A nanobody against a Roseobacteraceae DUF1330 protein

The starting design is a nanobody that lies against the helical face, strands and an adjoining loop of a DUF1330 domain-containing protein from Roseobacteraceae. All structures and binding outcomes here come from a model, and none has been measured.

Target sequence: MSTQTPVFLVASLQVEDMGSFQAGYVAPLKVINDRHGVEAIVATPQLTALEGELKANVMAVLRFPSQVALDAWYADPDYLPLIEARQAATDQSVSTLVALTPMA

Starting nanobody sequence: QVQLVESGGGLVQPGRSLRLSCAASGYTISNQLVAWYRQAPGKQRELVASIDSDGSTKYADSVKGRFTISRDNGKNTVYLQMNSLKPEDTAVYYCNVNFWAYWGQGTQVTVSS

Numbering runs sequentially along each chain, without an antibody scheme. In CDR3, F99 and W100 nestle between the target's helix and strands, while N98 rests on target T44 and P45. N31 in CDR1 hydrogen-bonds through backbone to target Q46, and S50 in CDR2 hydrogen-bonds to target Q22. Framework residues Y37, R45, L47 and W103 line the helix. Each mutant is made from, and compared with, the best design so far, called the baseline.

1. What happens with Q32→K and N98→D, when Q32 in CDR1 grazes target T44 and Q46, and N98 rests on target T44 and P45? Prediction: the pair is strongly deleterious, and the model finds no reliable pose. Placing charges beside uncharged target residues may cost hydration without repayment, though neither substitution is tested alone.

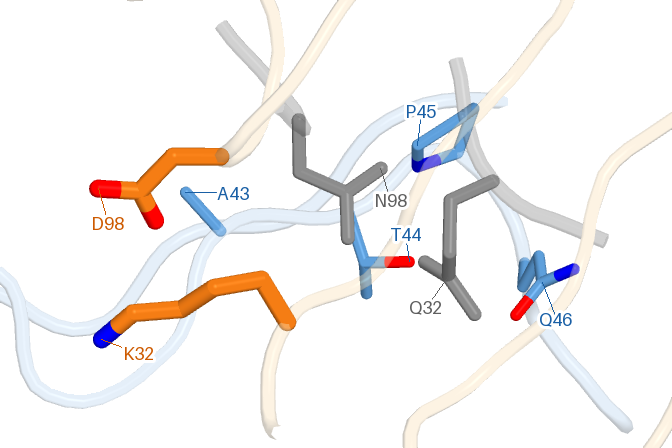
N98→D and Q32→K near target A43, T44, P45 and Q46, with old side chains gray, new ones orange and target residues blue. Throughout, dashed lines are the polar contacts of just the one model drawn; the text goes by what most predictions agree on, which may be fewer bonds.

2. N31 bonds to target Q46, and F99 packs against target M18, F21, Q22, V26, T44, P45 and V58. How do N31→G and F99→W fare? Prediction: they greatly destabilize the complex, leaving its geometry uncertain. Tryptophan may crowd an enclosed site, or glycine may loosen CDR1.

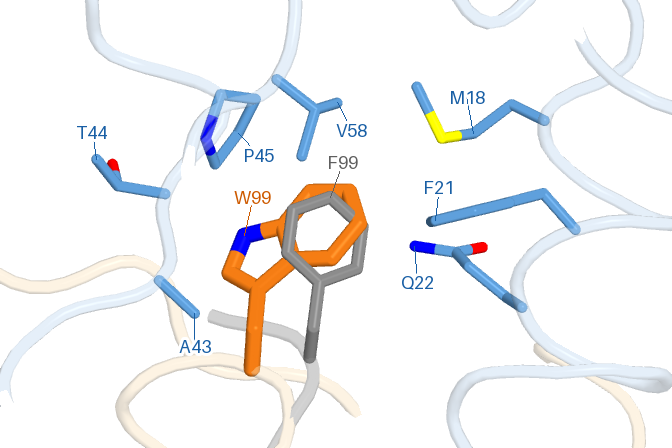
F99→W among target M18, F21, Q22, P45 and V58.

3. W100 fills a hydrophobic pocket formed by target F21, Y25, V26, L29, A43, A60 and L62. What does W100→F do? Prediction: it is strongly deleterious in this background, with no dependable placement of the nanobody. Phenylalanine is also aromatic and nonpolar, so the contacts offer little explanation for so large a loss.

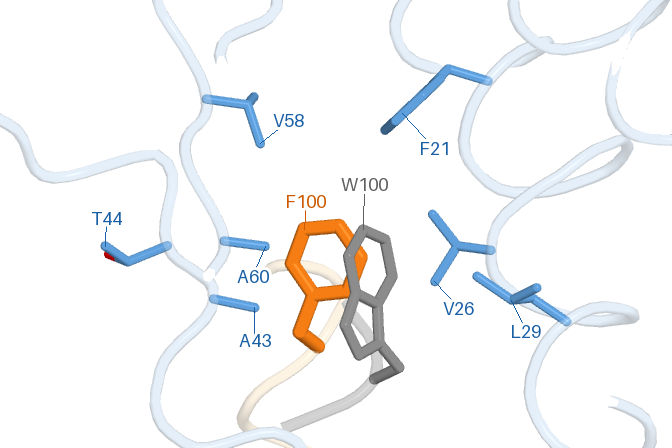
W100→F beside target F21, V26, L29, A43 and A60.

4. What follows from N31→M and N98→W, replacing the amides that meet target Q46 and target T44 and P45, respectively? Prediction: the complex is sharply destabilized, and no convincing pose emerges. One or both larger side chains may fit poorly along the target's strand and loop.

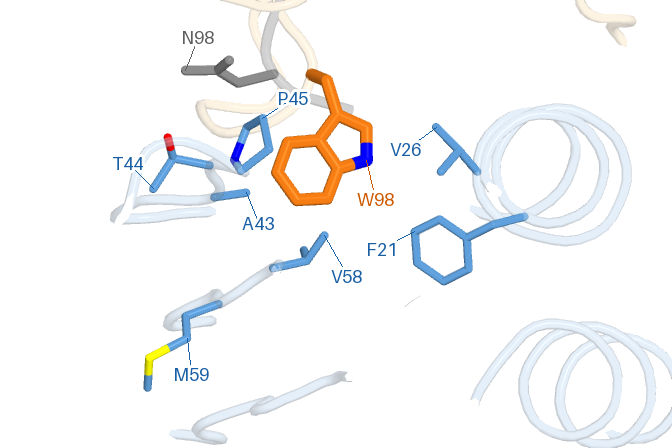
N98→W, overlaid on the baseline pose, near target A43, T44 and P45.

5. L33 in CDR1 brushes target Q22 and P45, and D52 in CDR2 just reaches target Q46. What is the effect of L33→Q with D52→N? Prediction: this mutant is strongly deleterious and cannot be placed with confidence. Such light contacts do not explain the result, although either residue might support the nanobody's own loops.

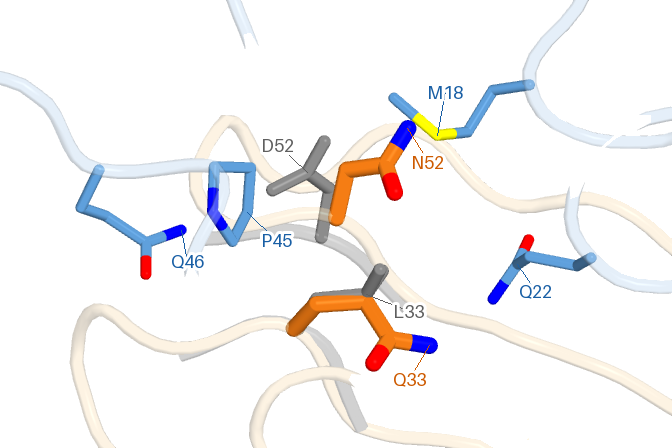
L33→Q and D52→N, overlaid on the baseline pose, near target M18, Q22, P45 and Q46.

6. How does CDR1 respond to I29→F and Q32→R, given that I29 has no lasting target contact and Q32 only skims target T44 and Q46? Prediction: the substitutions greatly destabilize the complex, and the pose is unresolved. Both mutants with a positive charge at position 32 have fared badly, but each carries a second substitution that could be responsible.

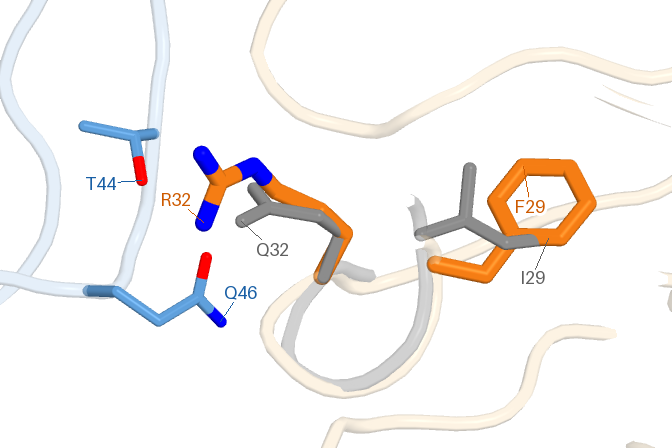
Q32→R and I29→F, overlaid on the baseline pose, with target T44 and Q46.

7. In CDR2, S50 hydrogen-bonds to target Q22 and S53 lightly meets target Q46. What comes of S50→Y and S53→L? Prediction: together they are strongly beneficial, and this mutant becomes the baseline. Y50 trades the hydrogen bond for packing against target M18, G19 and Q22, while L53 covers target P45 and Q46. The added burial on helix and loop probably accounts for the gain.

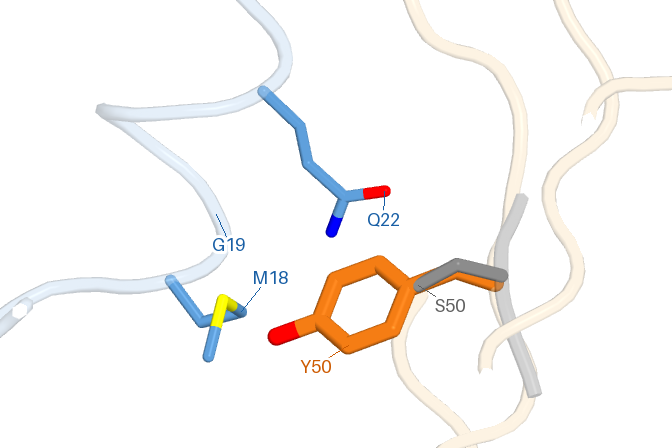
S50→Y beside target M18, G19 and Q22.

8. What does L53→S do on its own, replacing the leucine that lies against target P45 and Q46? Prediction: the reversal is deleterious, so L53 stays. Serine makes only glancing contact with target Q46. This isolates a contribution from leucine, likely because it can cover the nonpolar proline ring and the glutamine's carbon chain.

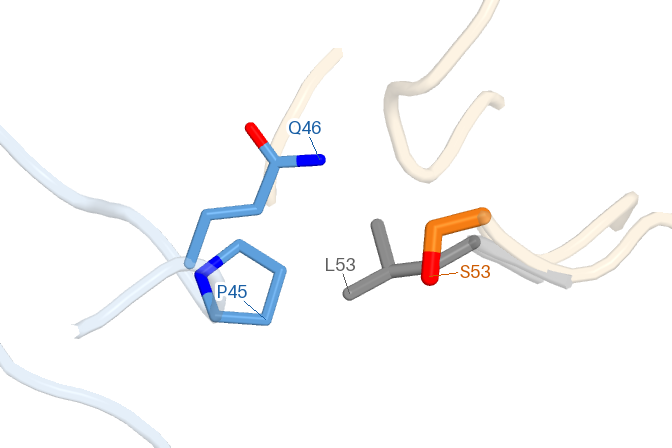
L53→S beside target P45 and Q46.

9. Y50 covers target M18, G19 and Q22, while W100 occupies the pocket around target F21, Y25 and V26. How do Y50→S and W100→H compare? Prediction: they strongly destabilize the complex. S50 regains its bond to target Q22, but H100 holds no steady target contact. New packing by Q32 on target Q46, and by F99 on target A43 and T44, does not compensate. Histidine may be too polar for the pocket, although the substitutions are not separated.

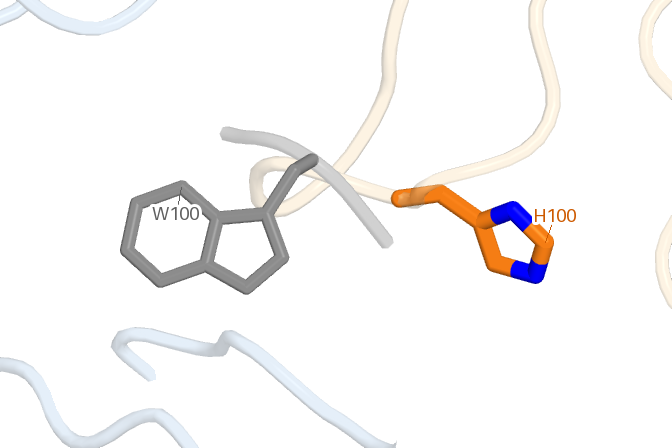
W100→H, with the earlier nanobody overlaid on the mutant's pose and no target residue near enough to draw.

10. With Y50 and L53 present, what does W100→F do at the site lined by target F21, Y25, V26, A43, A60 and L62? Prediction: here it is beneficial, and F100 enters the baseline. Phenylalanine gives up target L62, picks up target L29 and keeps the other contacts. The same substitution was strongly deleterious in mutant 3, so the smaller ring may pay off only when CDR2 helps hold the nanobody in place.

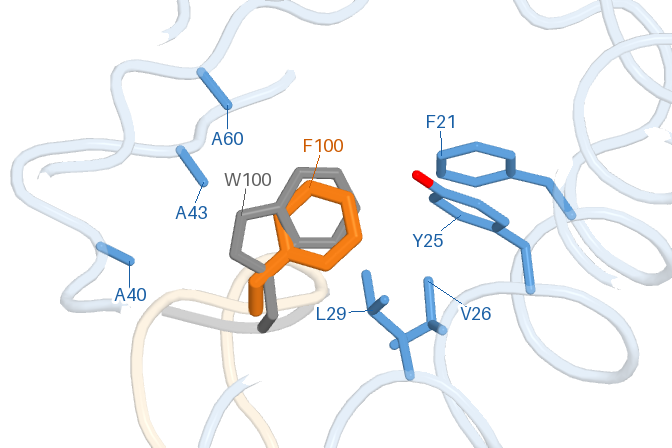
W100→F among target F21, Y25, V26, L29, A43 and A60.

11. A35 in CDR1 grazes target Q22, and Y50 lies over target M18, G19 and Q22. What results from A35→L and Y50→D? Prediction: the combination is strongly deleterious and yields no trustworthy pose. Aspartate would bring charge to an uncharged patch, and leucine might crowd target Q22. Either could be the cause.

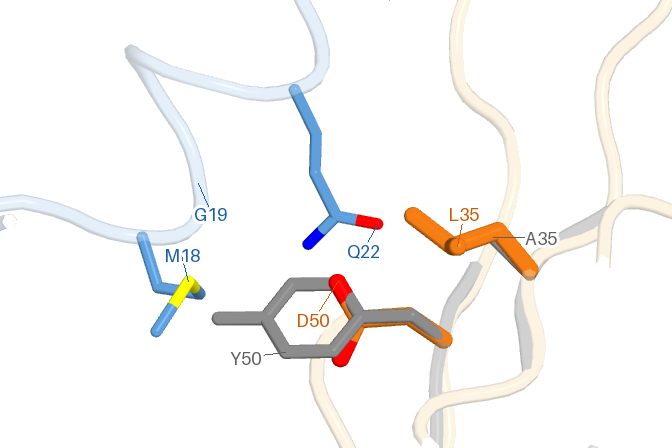
Y50→D and A35→L, overlaid on the baseline pose, near target M18, G19 and Q22.

12. What about L53→R and F100→W, where L53 covers target P45 and Q46 and F100 sits in the hydrophobic pocket? Prediction: the complex is greatly destabilized. Yet R53 keeps the loop packing and adds a hydrogen bond to the backbone of target P45, while W100 retains the pocket contacts and reaches target L62. The contacts do not explain the loss. Undoing mutant 10 probably contributes, as may partly burying arginine's charge.

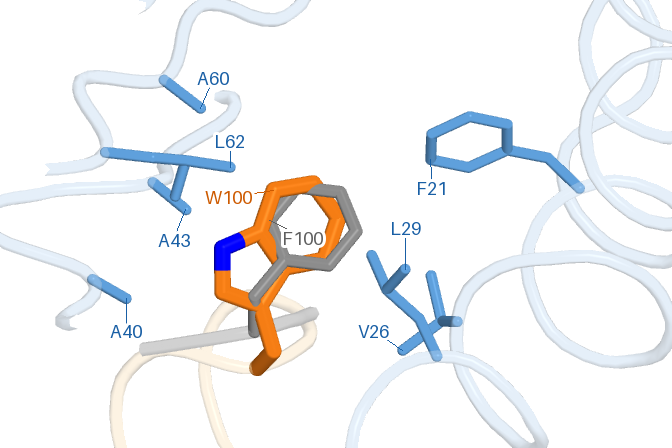
F100→W among target F21, V26, L29, A43, A60 and L62.

13. Y50 meets the helix at target M18, G19 and Q22, and F100 meets it at target F21, Y25, V26 and L29. How do Y50→K and F100→L perform? Prediction: they are strongly deleterious, with no settled pose. Lysine may suit the uncharged patch poorly, but a contribution from leucine cannot be excluded.

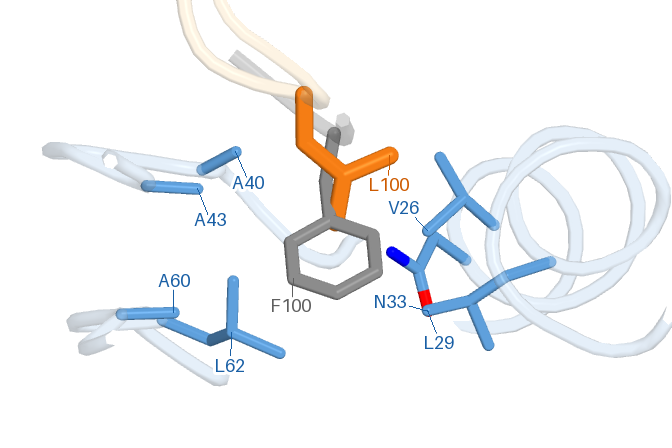
F100→L near target V26, L29, A40, A43, A60 and L62.

14. K58 in CDR2 has no persistent target contact, whereas Y50 packs against target M18, G19 and Q22. What do Y50→S and K58→I bring? Prediction: the pair stabilizes the complex, and both are carried into the baseline. I58 takes over target M18 and G19, S50 hydrogen-bonds to target Q22, and Y37 gains contact with target V26. This division of labor plausibly provides both nonpolar cover and a polar partner, though neither substitution can be credited alone.

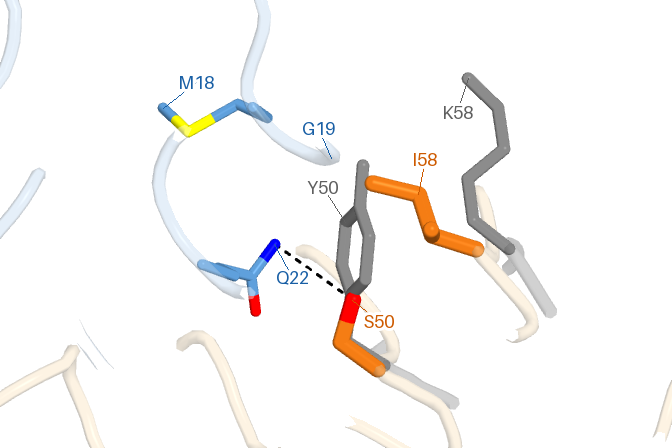
Y50→S and K58→I beside target M18, G19 and Q22.

15. Q32 just reaches target Q46, and F100 contacts target F21, Y25, V26, L29, A43 and A60. Where do Q32→N and F100→I lead? Prediction: the mutant is neutral, and the baseline is kept. N32 hydrogen-bonds to target Q46, while I100 leaves the helix and packs against target A40, A43 and L62. The new bond may offset lost packing, or the pocket may simply accept a branched hydrophobic residue.

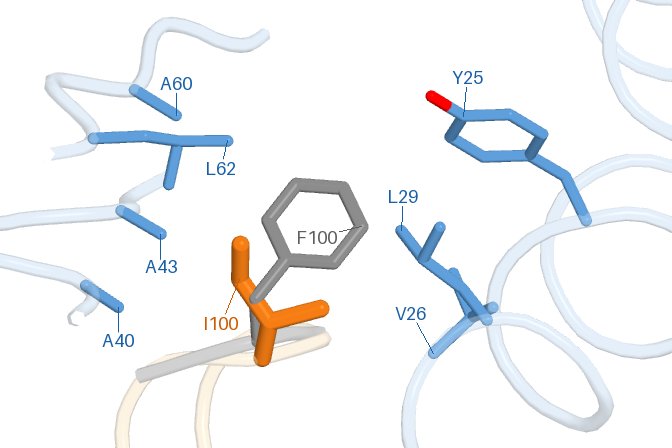
F100→I among target Y25, V26, L29, A40, A43 and L62.

16. F99 touches target M18, F21, Q22, V26, P45 and V58. What is the effect of F99→L? Prediction: it is neutral, so F99 remains. Leucine keeps target F21, Q22, V26 and V58 but lets go of target M18 and P45. Elsewhere, L33 gains target M18 and Y37 loses target V26. Nonpolar filling apparently matters more here than an aromatic ring.

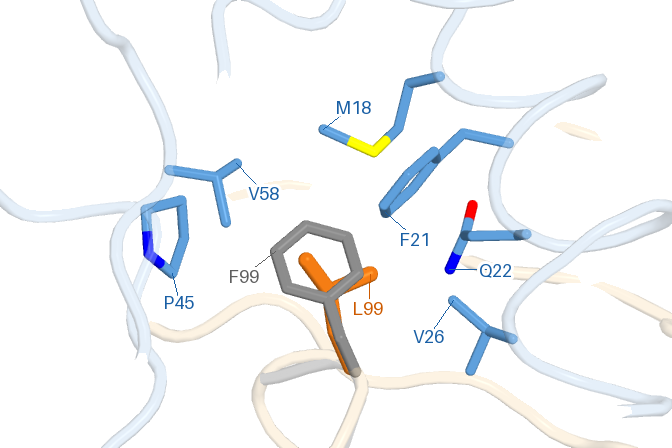
F99→L among target M18, F21, Q22, V26, P45 and V58.

17. S50 bonds to target Q22, and A101 in CDR3 skims target A40 and A43. What happens with S50→G and A101→V? Prediction: they greatly destabilize the complex. V101 packs against target V42 and A43, and F99 gains target A43, but G50 has no stable target contact. Y37 also loses target V26, I58 loses target M18, and N98 loses target P45. The missing hydrogen bond, the added bulk or both may shift the nanobody on the target.

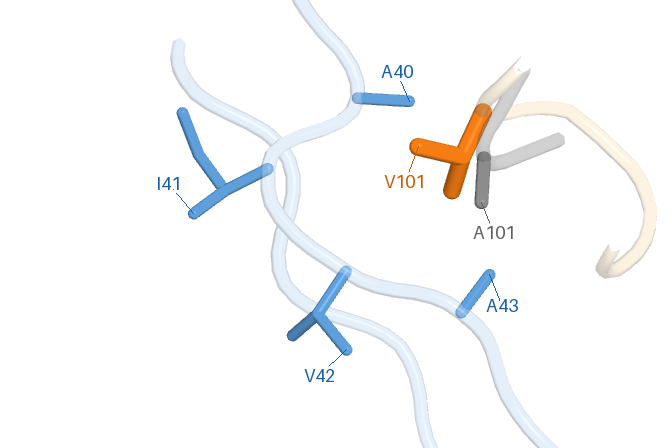
A101→V beside target A40, I41, V42 and A43.

The best design overall is mutant 14, which differs from the start by S53→L, K58→I and W100→F. It is predicted to stabilize the complex greatly relative to the start, and its interface is modelled with confidence.

Final nanobody sequence: QVQLVESGGGLVQPGRSLRLSCAASGYTISNQLVAWYRQAPGKQRELVASIDLDGSTIYADSVKGRFTISRDNGKNTVYLQMNSLKPEDTAVYYCNVNFFAYWGQGTQVTVSS

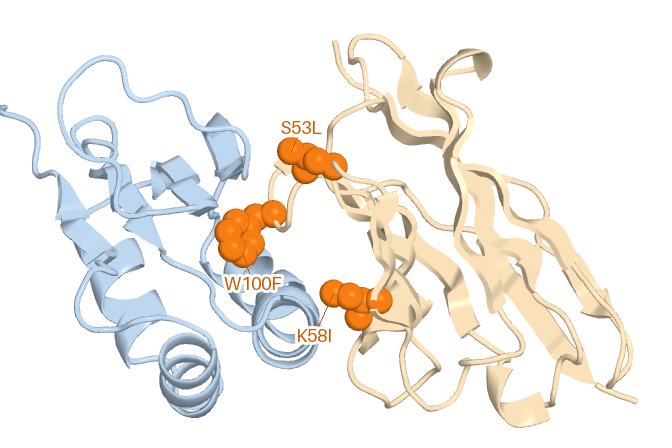
The final complex, with the target pale blue, the nanobody pale orange and side chains that differ from the start as orange spheres.

For this target, the predictions favor hydrophobic side chains at nanobody positions 99 and 100, between the target's helix and strands. Phenylalanine or leucine serves at 99. At 100, phenylalanine is preferred to tryptophan once CDR2 adds its packing, and isoleucine is tolerated alongside N32. In CDR2, the favored arrangement is leucine at 53 against the target loop near Q46, isoleucine at 58 over target M18 and G19, and serine at 50 bonded to target Q22. Around these, N31 bonds to target Q46, N98 bonds to the backbone of target A43, and Y37, L47 and W103 hold the helix.

The predictions argue against new charges at nanobody positions 32, 50, 53 and 98, histidine at 100, glycine at 50, and extra bulk at 35, 98, 99 or 101. Each of these appears only alongside another substitution, so they remain cautions, and any substitution should be judged in the design that carries it.